# Side-chain swaps in an antibody Fv designed against a Bacillota anti-sigma factor antagonist

The target was an anti-sigma factor antagonist from Bacillota.

Target sequence: MNVTIESSGNLVIAYLYGEIDHHTAVDIRDKIDNALSFIKPHHLILDFKNVTFMDSSGIGLVMGRYRLLMNFHASLEIRNVTKQTKKLMELAGLGSIAIIKEI

Starting Fv, numbered sequentially along each chain: VH: DVQLVESGGGLVQPGGSRKLSCAASGFTFSSRNMHWVRQAPEMGLEWVAYISSDGSKTYYGDTVKGRFTISRDNPKNTLFLQMTSLRSEDTAMYYCAREVTYPRVRMSMGFYWGQGTSVTVSS VL: NIMLTQSPSSLAVSAGERVTMSCKSTQSLRLGDSKINFLAWYQQKPGQSPKLLIYWASLRYSGVPDRFTGSGSGTDFTLTINSVQPEDLAVYYCHQYLSLPTFGGGTKLEIK

Co-folded model of the target and the binder:
Amino acid sequence: MNVTIESSGNLVIAYLYGEIDHHTAVDIRDKIDNALSFIKPHHLILDFKNVTFMDSSGIGLVMGRYRLLMNFHASLEIRNVTKQTKKLMELAGLGSIAIIKEI
Amino acid sequence: DVQLVESGGGLVQPGGSRKLSCAASGFTFSSRNMHWVRQAPEMGLEWVAYISSDGSKTYYGDTVKGRFTISRDNPKNTLFLQMTSLRSEDTAMYYCAREVTYPRVRMSMGFYWGQGTSVTVSS
Amino acid sequence: NIMLTQSPSSLAVSAGERVTMSCKSTQSLRLGDSKINFLAWYQQKPGQSPKLLIYWASLRYSGVPDRFTGSGSGTDFTLTINSVQPEDLAVYYCHQYLSLPTFGGGTKLEIK
């Protein structure tokens, strides 16, 4: 299991676990998108505390969720990333589409 | 502290065979994808072959497909290139190269290069 | 295969001068919709193996002097040396790793 979903009111939190790669990203994406379609929150948090490694699929996961959230005028937050991962995400352009918070 | 040391080069006749070795130290060899890259005298760089960290996937440049085989022995921290049916255009310095990756991310930053071993194919 | 073309093939400058060199690819080197480009620059000094200078088009590798600057995106990339030093005598190669690796033909920098 690579994702768990928590919701409260207009907030959805997706807790990510383990490795994010092309294989695991499919299940993660499906579970988040299902929750977003049902709840239509104002804010989504992607929590990276328990992510051990990722490849480029992690960047794609964030960008895809942002595009979906634009349909609800909802905001995106990424939290509990390392300093190095935050730098990578900023370089990838994610700082313009999400608030990125370090551990 | 990272070292890649190639060996096994030398003079070989056309049609001959040669096996190159690359001894790795200073990093976890079994966790890293590896490459061979060659450089002919006064020429540019040409990628030759790739092998994944566990050895399950290999890819070859078009000029060497069917003639060269990349392999690895992870317990011995050694990368190999078996060359057969050698031609004069295979004359080059052969470099062992390790992928450099970003911390906690499987995204390549480029190569770390060994010292090279020279192969000369001449009658 | 993604082809890389470097220009000029060689140049000579005096120490302290600013140098630019170009690498152009036949396909975009961007990673999907992200702003990351899978392009690296290497310095190869006479008699040595290549050393990584720049990765992802614009980031300096550890220990690389800040006079080296990488820029560009998509298909057009530039390496700049703001104030060339005598020890910068080398051939400079670009390298794409979005797909099966390919290298540019190199730019030889000489110091007058």
């Amino acid at each position: 299991m690579n994702v768990t979903i928590e919701s409260s009111g207009n907030l959805v939190i997706a807790y990510l676990y383990g490795e994010i790669d092309h294989h695991t990203a499919v299940d993660i994406r499906d579970k988040i998108d299902n929750a977003l379609s049902f709840i239509k929150p104002h804010h989504l948090i992607l929590d990276f505390k328990n992510v051990t490694f990722m490849d480029s699929s992690g960047i794609g996961l964030v960008m895809g969720r942002y595009r979906l959230l634009m349909n609800f005028h909802a905001s995106l937050e990424i939290r509990n990333v390392t300093k190095q991962t935050k730098k990578l995400m900023e370089l990838a352009g994610l700082g313009s589409i999400a608030i990125i918070k370090e551990i | 502290d990272v070292q890649l040391v190639e060996s096994g080069g030398g003079l070989v006749q056309p049609g001959g065979s040669r096996k190159l070795s690359c001894a790795a130290s200073g990093f976890t060899f079994s966790s890293r994808n590896m490459h061979w890259v060659r450089q002919a005298p006064e020429m540019g760089l040409e990628w030759v072959a790739y092998i994944s960290s566990d050895g399950s996937k290999t890819y070859y440049g078009d000029t060497v497909k069917g003639r060269f085989t990349i392999s690895r022995d992870n317990p011995k921290n050694t990368l190999f290139l078996q060359m057969t049916s050698l031609r004069s255009e295979d004359t080059a310095m052969y470099y062992c190269a390790r992928e450099v990756t970003y911390p906690r991310v499987r995204m390549s930053m480029g190569f770390y290069w060994g010292q090279g071993t020279s192969v000369t194919v001449s009658s | 295969n993604i082809m890389l073309t470097q220009s000029p093939s060689s140049l000579a400058v005096s120490a302290g001068e600013r140098v630019t060199m170009s690498c152009k690819s036949t396909q975009s080197l961007r990673l999907g919709d992200s702003k990351i480009n899978f392009l690296a620059w290497y310095q190869q000094k006479p008699g040595q193996s290549p050393k990584l200078l720049i990765y992802w088009a614009s980031l300096r590798y550890s220990g690389v002097p800040d006079r080296f600057t990488g820029s560009g995106s998509g298909t057009d990339f530039t390496l700049t040396i703001n104030s060339v030093q005598p020890e910068d005598l080398a051939v400079y190669y670009c390298h794409q790793y979005l797909s099966l690796p390919t290298f540019g033909g190199g730019t030889k920098l000489e110091i007058k």

All structures and binding effects described here were computed rather than measured.

## Round 1

Heavy-chain threonine 101 was changed to serine, and arginine 104 to lysine. Thr101 had no persistent target contact. Arg104 had hydrogen-bonded to the backbone of target Val51 and Thr52, touched Thr82 and shared a main-chain hydrogen bond with Met54.

With these swaps, the binder was predicted to hold the target more firmly, and it became the reference. Ser101 made no lasting contact, while Lys104 kept the Met54 bond and lay against target Thr52 and Phe53. Heavy-chain Tyr102 lost its hydrogen bond to target Gln84, and heavy-chain Val105 its contacts with target Met54 and Leu88. The contacts did not explain the gain, and neither swap could be credited alone.

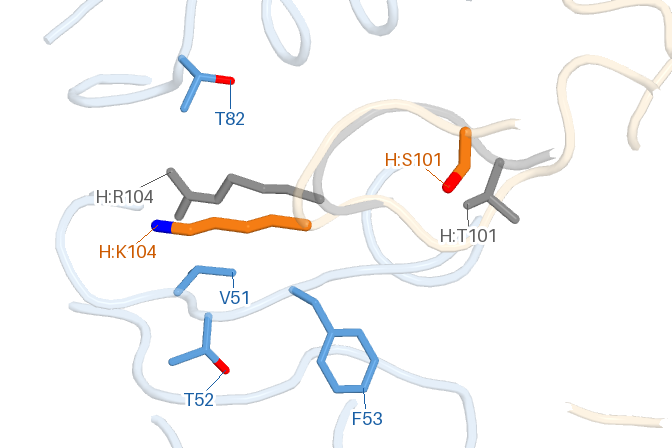
Heavy-chain arginine 104 to lysine and threonine 101 to serine, with old side chains in gray, new ones in orange and target Val51, Thr52, Phe53 and Thr82 in blue. Only one of the repeated predictions is pictured each time, with dashes for its possible hydrogen bonds; only those that persist from model to model count as bonds in the text.

## Round 2

Light-chain isoleucine 36, which rested against target Leu88, Leu91 and Ala92 from CDR-L1, was changed to valine.

The variant was computed to be a tighter binder than the reference and replaced it. Val36 retained Leu91 and Ala92 but no longer reached Leu88. A shorter side chain, still branched and nonpolar, may have fitted this helical surface more comfortably.

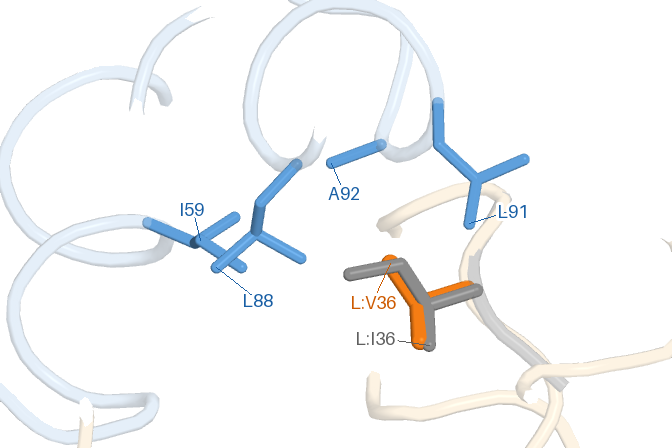
Light-chain isoleucine 36 to valine, with target Ile59, Leu88, Leu91 and Ala92.

## Round 3

Light-chain serine 58, a CDR-L2 residue that only grazed target Leu91, was changed to proline.

Engineered into the reference, the swap tightened predicted binding and was carried forward with the earlier ones. Pro58 packed against Leu91. Its nonpolar ring probably suited the leucine better than a hydroxyl had, and may also have stiffened the loop.

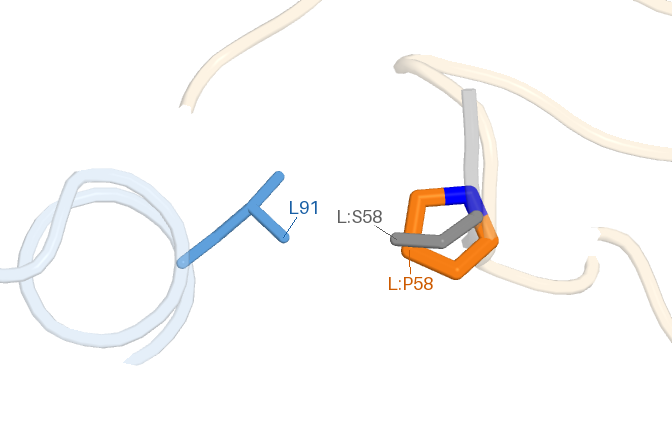
Light-chain serine 58 to proline, with target Leu91.

## Round 4

Light-chain lysine 35 was changed to asparagine, and valine 36 to tyrosine. Lys35 had touched target Ala92 and shared a main-chain hydrogen bond with it, while Val36 had contacted Leu91 and Ala92.

With both swaps, the binder was expected to hold the target far less firmly, and the reference was kept. No reliable bound arrangement emerged. Crowding by the tyrosine ring was a plausible cause, although the two effects could not be separated.

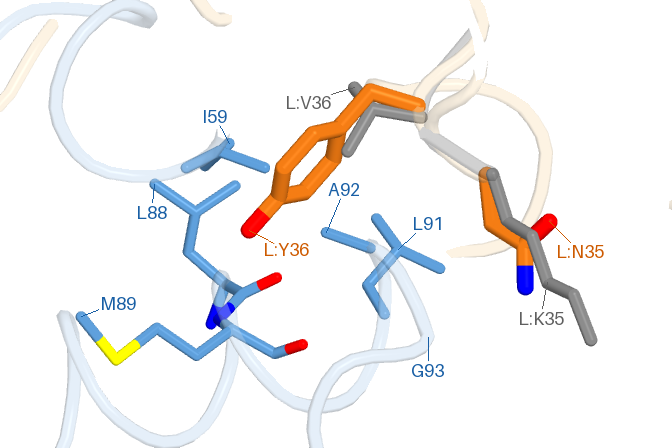
Light-chain valine 36 to tyrosine and lysine 35 to asparagine, overlaid on the earlier pose, with target Leu88, Leu91, Ala92 and Gly93.

## Round 5

Heavy-chain proline 103, which lay against target Gln84 from CDR-H3, was changed to threonine.

The variant was predicted to bind much more loosely than the reference and was dropped. Its position on the target was uncertain. Because proline restricts the backbone, its removal may have relaxed a loop shape on which neighboring contacts depended.

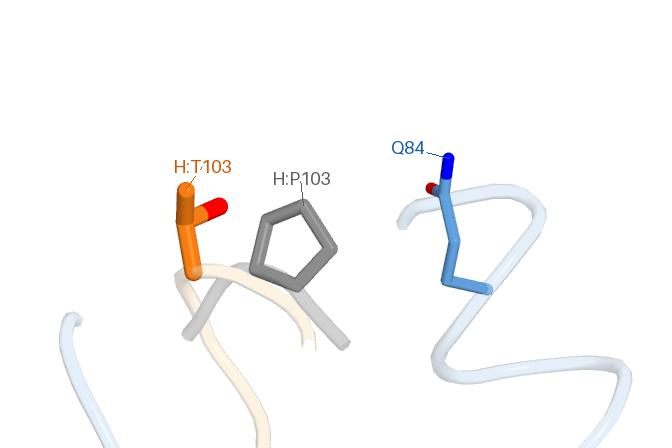
Heavy-chain proline 103 to threonine, with target Gln84.

## Round 6

Heavy-chain tyrosine 102 was changed to arginine, and light-chain proline 58 to threonine. The tyrosine had covered target Gln84 and Leu88, and the proline target Leu91.

Introduced into the reference, the pair greatly loosened modelled binding and was not retained. The complex could not be placed with confidence. Both swaps exchanged a ring for a more polar side chain beside a target leucine, so either might have been responsible.

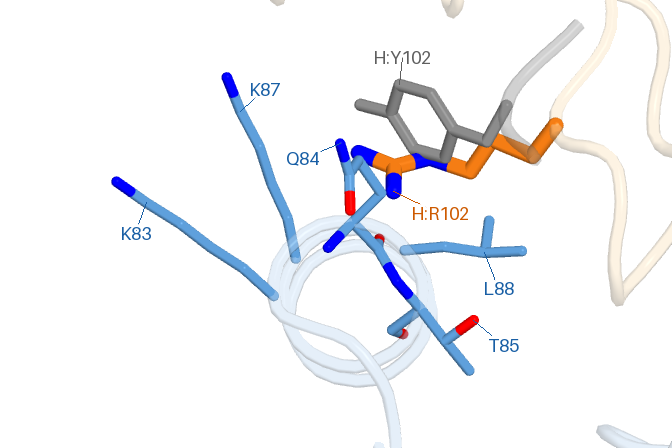
Heavy-chain tyrosine 102 to arginine, overlaid on the earlier pose, with target Lys83, Gln84, Lys87 and Leu88.

## Round 7

Light-chain leucine 31 was changed to phenylalanine, and valine 36 to methionine. Leu31 had touched target Ser56, and Val36 target Leu91 and Ala92.

With these swaps, the binder's predicted hold was far weaker, and the reference stood. Phe31 still met Ser56, while Met36 kept Ala92 but traded Leu91 for Leu88. The larger side chains may have fitted poorly despite making contact, but neither was tested alone.

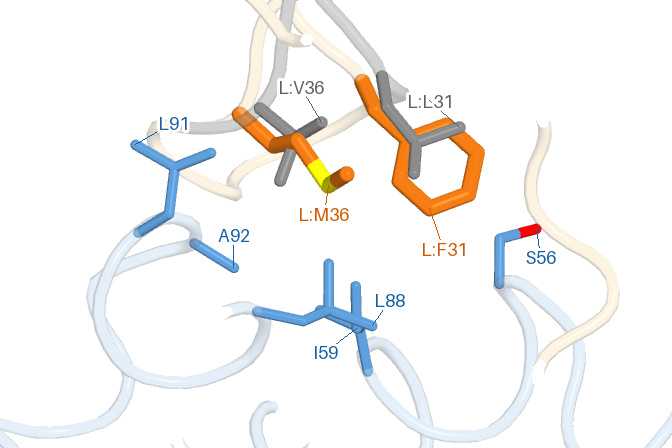
Light-chain valine 36 to methionine and leucine 31 to phenylalanine, with target Ser56, Leu88, Leu91 and Ala92.

## Round 8

Light-chain valine 36, seated against target Leu91 and Ala92, was changed to alanine.

The variant was computed to be a far looser binder than the reference and was set aside. It yielded no dependable bound structure. Although trimming isoleucine to valine had helped, a lone methyl group was probably too small to fill the space against the helix.

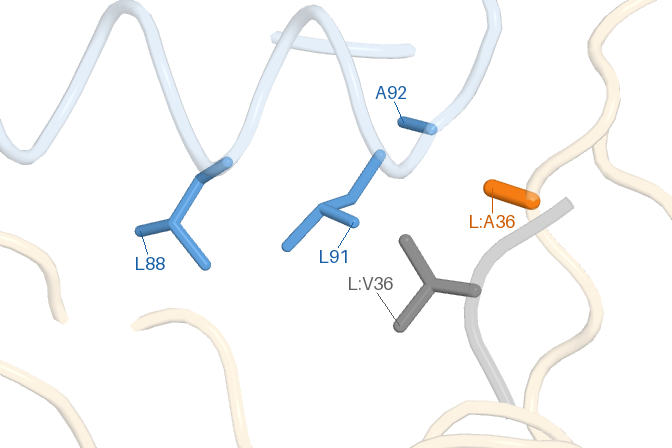
Light-chain valine 36 to alanine, with target Leu88, Leu91 and Ala92.

## Round 9

Light-chain leucine 31 was changed to arginine, and proline 58 to phenylalanine. They had contacted target Ser56 and Leu91, respectively.

Built into the reference, the swaps sharply weakened predicted binding and were discarded. The new contacts could not be assigned reliably. Possible causes included the charge at position 31 and the added bulk or lost rigidity at position 58.

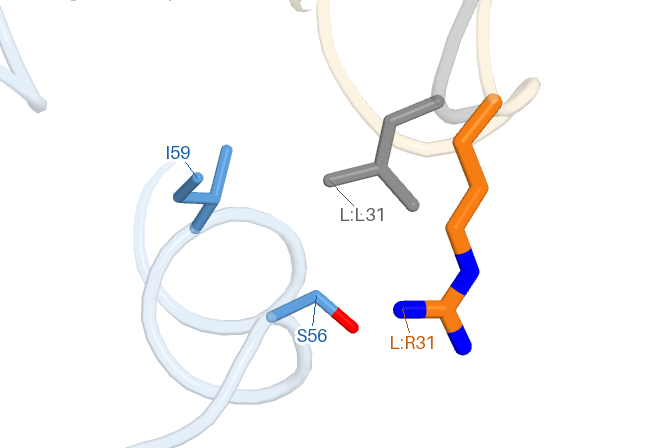
Light-chain leucine 31 to arginine, overlaid on the earlier pose, with target Ser56 and Ile59.

## Round 10

Light-chain serine 34 was changed to lysine, and lysine 35 to tyrosine. Both had rested on target Ala92, with Lys35 also bonding to its backbone.

With this pair, the binder was expected to grip the target much less firmly, and neither swap was kept. No convincing pose was found. The bulkier residues may have prevented the close approach to Ala92 that a main-chain hydrogen bond requires.

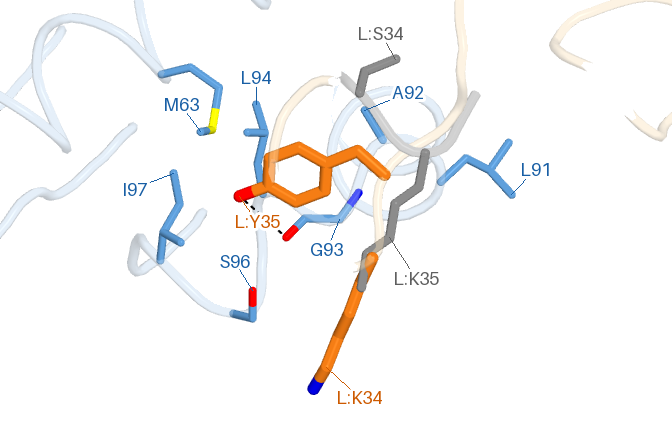
Light-chain lysine 35 to tyrosine and serine 34 to lysine, with target Met63, Leu91, Ala92 and Gly93.

## Round 11

Heavy-chain tyrosine 102, which lay across target Gln84 and Leu88, was changed to glutamine.

Predicted binding was far looser than for the reference, which was retained. The variant's binding geometry remained unresolved. This single swap suggested that the broad aromatic face supplied packing that a flexible, polar side chain could not replace.

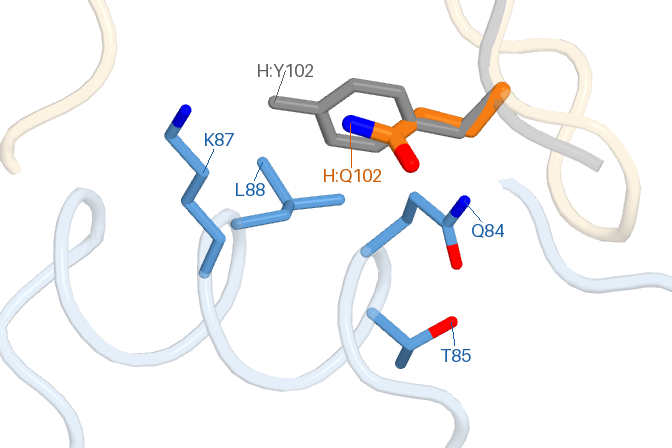
Heavy-chain tyrosine 102 to glutamine, overlaid on the earlier pose, with target Gln84, Thr85, Lys87 and Leu88.

## Round 12

Heavy-chain tyrosine 102 was changed to threonine, and light-chain lysine 35 to asparagine. The tyrosine had contacted target Gln84 and Leu88, and the lysine had touched and hydrogen-bonded to target Ala92.

Engineered into the reference, the swaps greatly loosened computed binding and were not adopted. Asn35 preserved both Ala92 interactions, whereas Thr102 made no stable contact. Elsewhere in the heavy chain, Pro103 lost target Gln84, Lys104 exchanged its contact with target Thr52 for a hydrogen bond to the Val51 backbone, and Val105 gained target Leu88. Together with round 11, this pointed to loss of the tyrosine, without excluding an effect of Asn35.

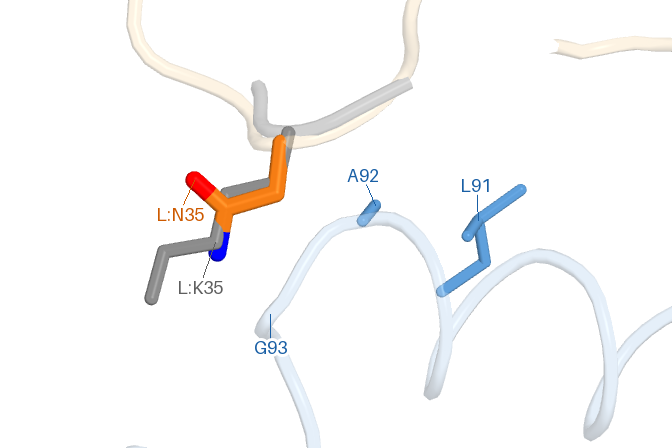
Light-chain lysine 35 to asparagine, with target Leu91, Ala92 and Gly93.

## Round 13

Light-chain proline 58, in contact with target Leu91, was changed to glutamate.

With glutamate, the binder was predicted to hold the target far less firmly, so proline stayed. The model gave no trustworthy placement. A carboxylate was probably a poor partner for leucine, and the loop may also have become more flexible.

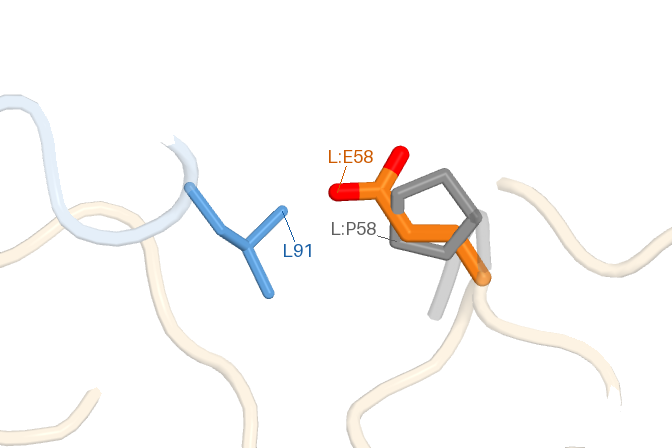
Light-chain proline 58 to glutamate, with target Leu91.

## Round 14

Light-chain leucine 31, which touched target Ser56 from CDR-L1, was changed to threonine.

The variant was modelled as a much looser binder than the reference and was dropped. Thr31 had no sustained contact with the target. The shorter, more polar side chain apparently could not span the gap to Ser56.

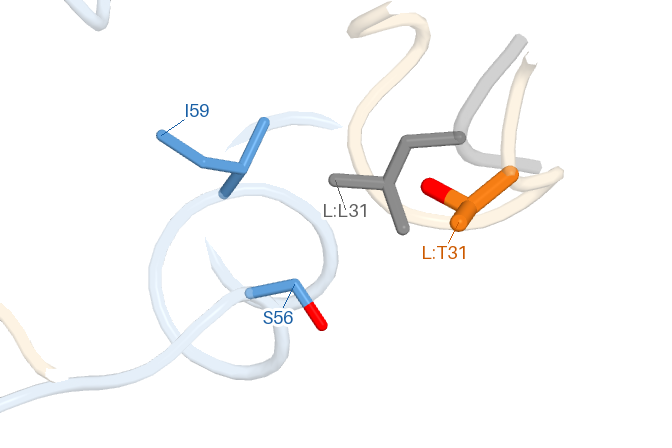
Light-chain leucine 31 to threonine, with target Ser56 and Ile59.

## Round 15

Light-chain leucine 59, which lay against target Lys87 and Leu91 from CDR-L2, was changed to arginine.

Placed in the reference, the swap strongly reduced predicted affinity and was not kept. Arg59 still touched Leu91 but brought a positive charge close to Lys87, and light-chain Val36 lost its Leu91 contact. Heavy-chain Lys104 gained target Phe53, while light-chain Leu31 and Lys35 gained target Ile59 and Gly93, respectively. Charge repulsion probably outweighed these additions.

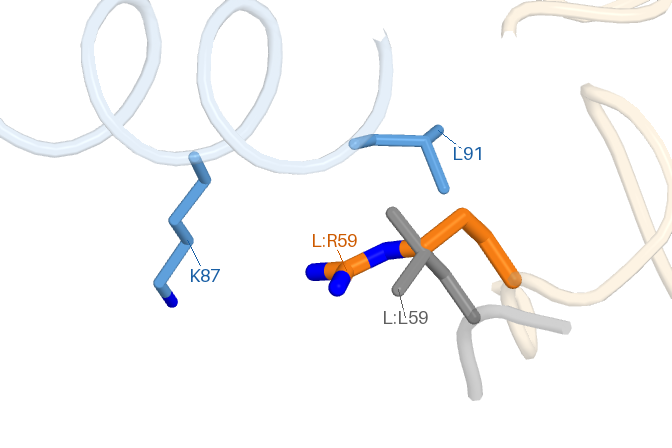
Light-chain leucine 59 to arginine, with target Lys87 and Leu91.

## Round 16

Light-chain valine 36, adjoining target Leu91 and Ala92, was changed to threonine.

With threonine, the binder's expected hold was far weaker, and valine was retained. No well-defined complex resulted. Threonine has nearly the shape of valine but carries a hydroxyl in place of one methyl group, which suggested that this site needed nonpolar character as well as a suitable size.

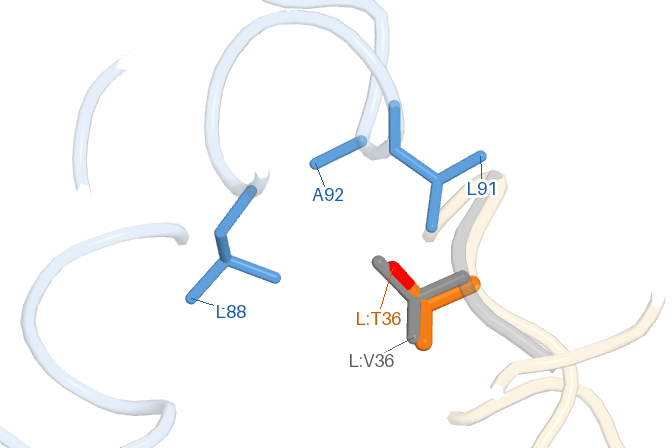
Light-chain valine 36 to threonine, overlaid on the earlier pose, with target Leu88, Leu91 and Ala92.

## Round 17

Heavy-chain arginine 106 was changed to valine. This CDR-H3 arginine had formed a salt bridge with target Glu19, leaned on Phe53 and Asp55, and shared a main-chain hydrogen bond with Met54.

The variant was predicted to bind far more loosely than the reference and was discarded. Its bound position could not be established. Short, uncharged valine presumably could neither pair with Glu19 nor cover the same stretch of target loop.

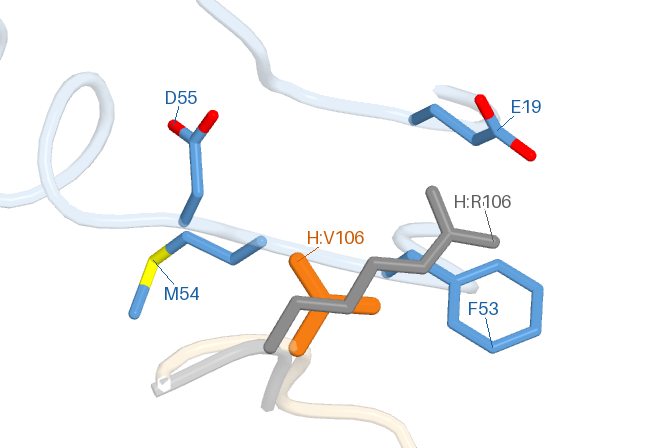
Heavy-chain arginine 106 to valine, with target Glu19, Phe53, Met54 and Asp55.

## Final design

The best design was the reference established in round 3, carrying heavy-chain Ser101 and Lys104 and light-chain Val36 and Pro58. It was predicted to bind far better than the starting Fv, and its interface was modelled with confidence.

Final sequence: VH: DVQLVESGGGLVQPGGSRKLSCAASGFTFSSRNMHWVRQAPEMGLEWVAYISSDGSKTYYGDTVKGRFTISRDNPKNTLFLQMTSLRSEDTAMYYCAREVSYPKVRMSMGFYWGQGTSVTVSS VL: NIMLTQSPSSLAVSAGERVTMSCKSTQSLRLGDSKVNFLAWYQQKPGQSPKLLIYWAPLRYSGVPDRFTGSGSGTDFTLTINSVQPEDLAVYYCHQYLSLPTFGGGTKLEIK

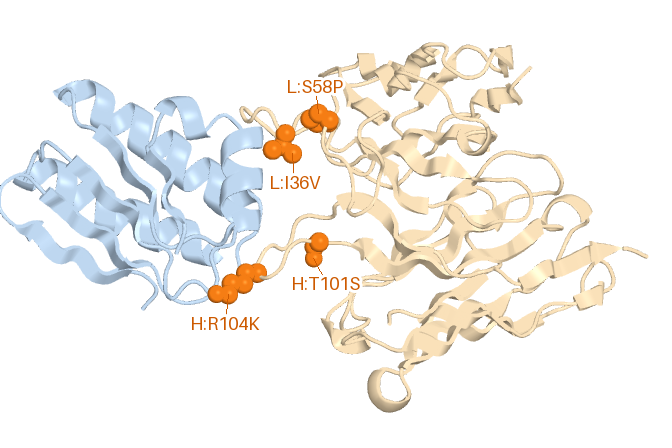
The whole final complex, with the target in pale blue, the binder in pale orange and the side chains that differ from the start as orange spheres.

## What the predictions favored

Along the target helix from Gln84 to Ala92, the predictions favored closely fitted, largely nonpolar side chains. These were an aromatic ring at heavy-chain 102, proline at heavy-chain 103 and light-chain 58, leucine at light-chain 59 and valine at light-chain 36. The last was finely tuned: isoleucine was less favorable, and alanine and threonine were far worse. Light-chain Lys35 added a main-chain bond to target Ala92.

Around target Thr52 to Ser56, the favored design used main-chain bonds from heavy-chain Lys104 and Arg106 to target Met54, a long cationic side chain at heavy-chain 106 for target Glu19, and light-chain Leu31 to reach target Ser56. Heavy-chain Met107 and light-chain Trp56 both contacted target Leu88 but were never varied, so their importance remained untested.

The predictions argued against positive charge near target Lys87, polar replacements facing target Leu88 and Leu91, and removal of either interface proline. Added bulk in CDR-L1 also fared poorly, although it was tested only in paired swaps.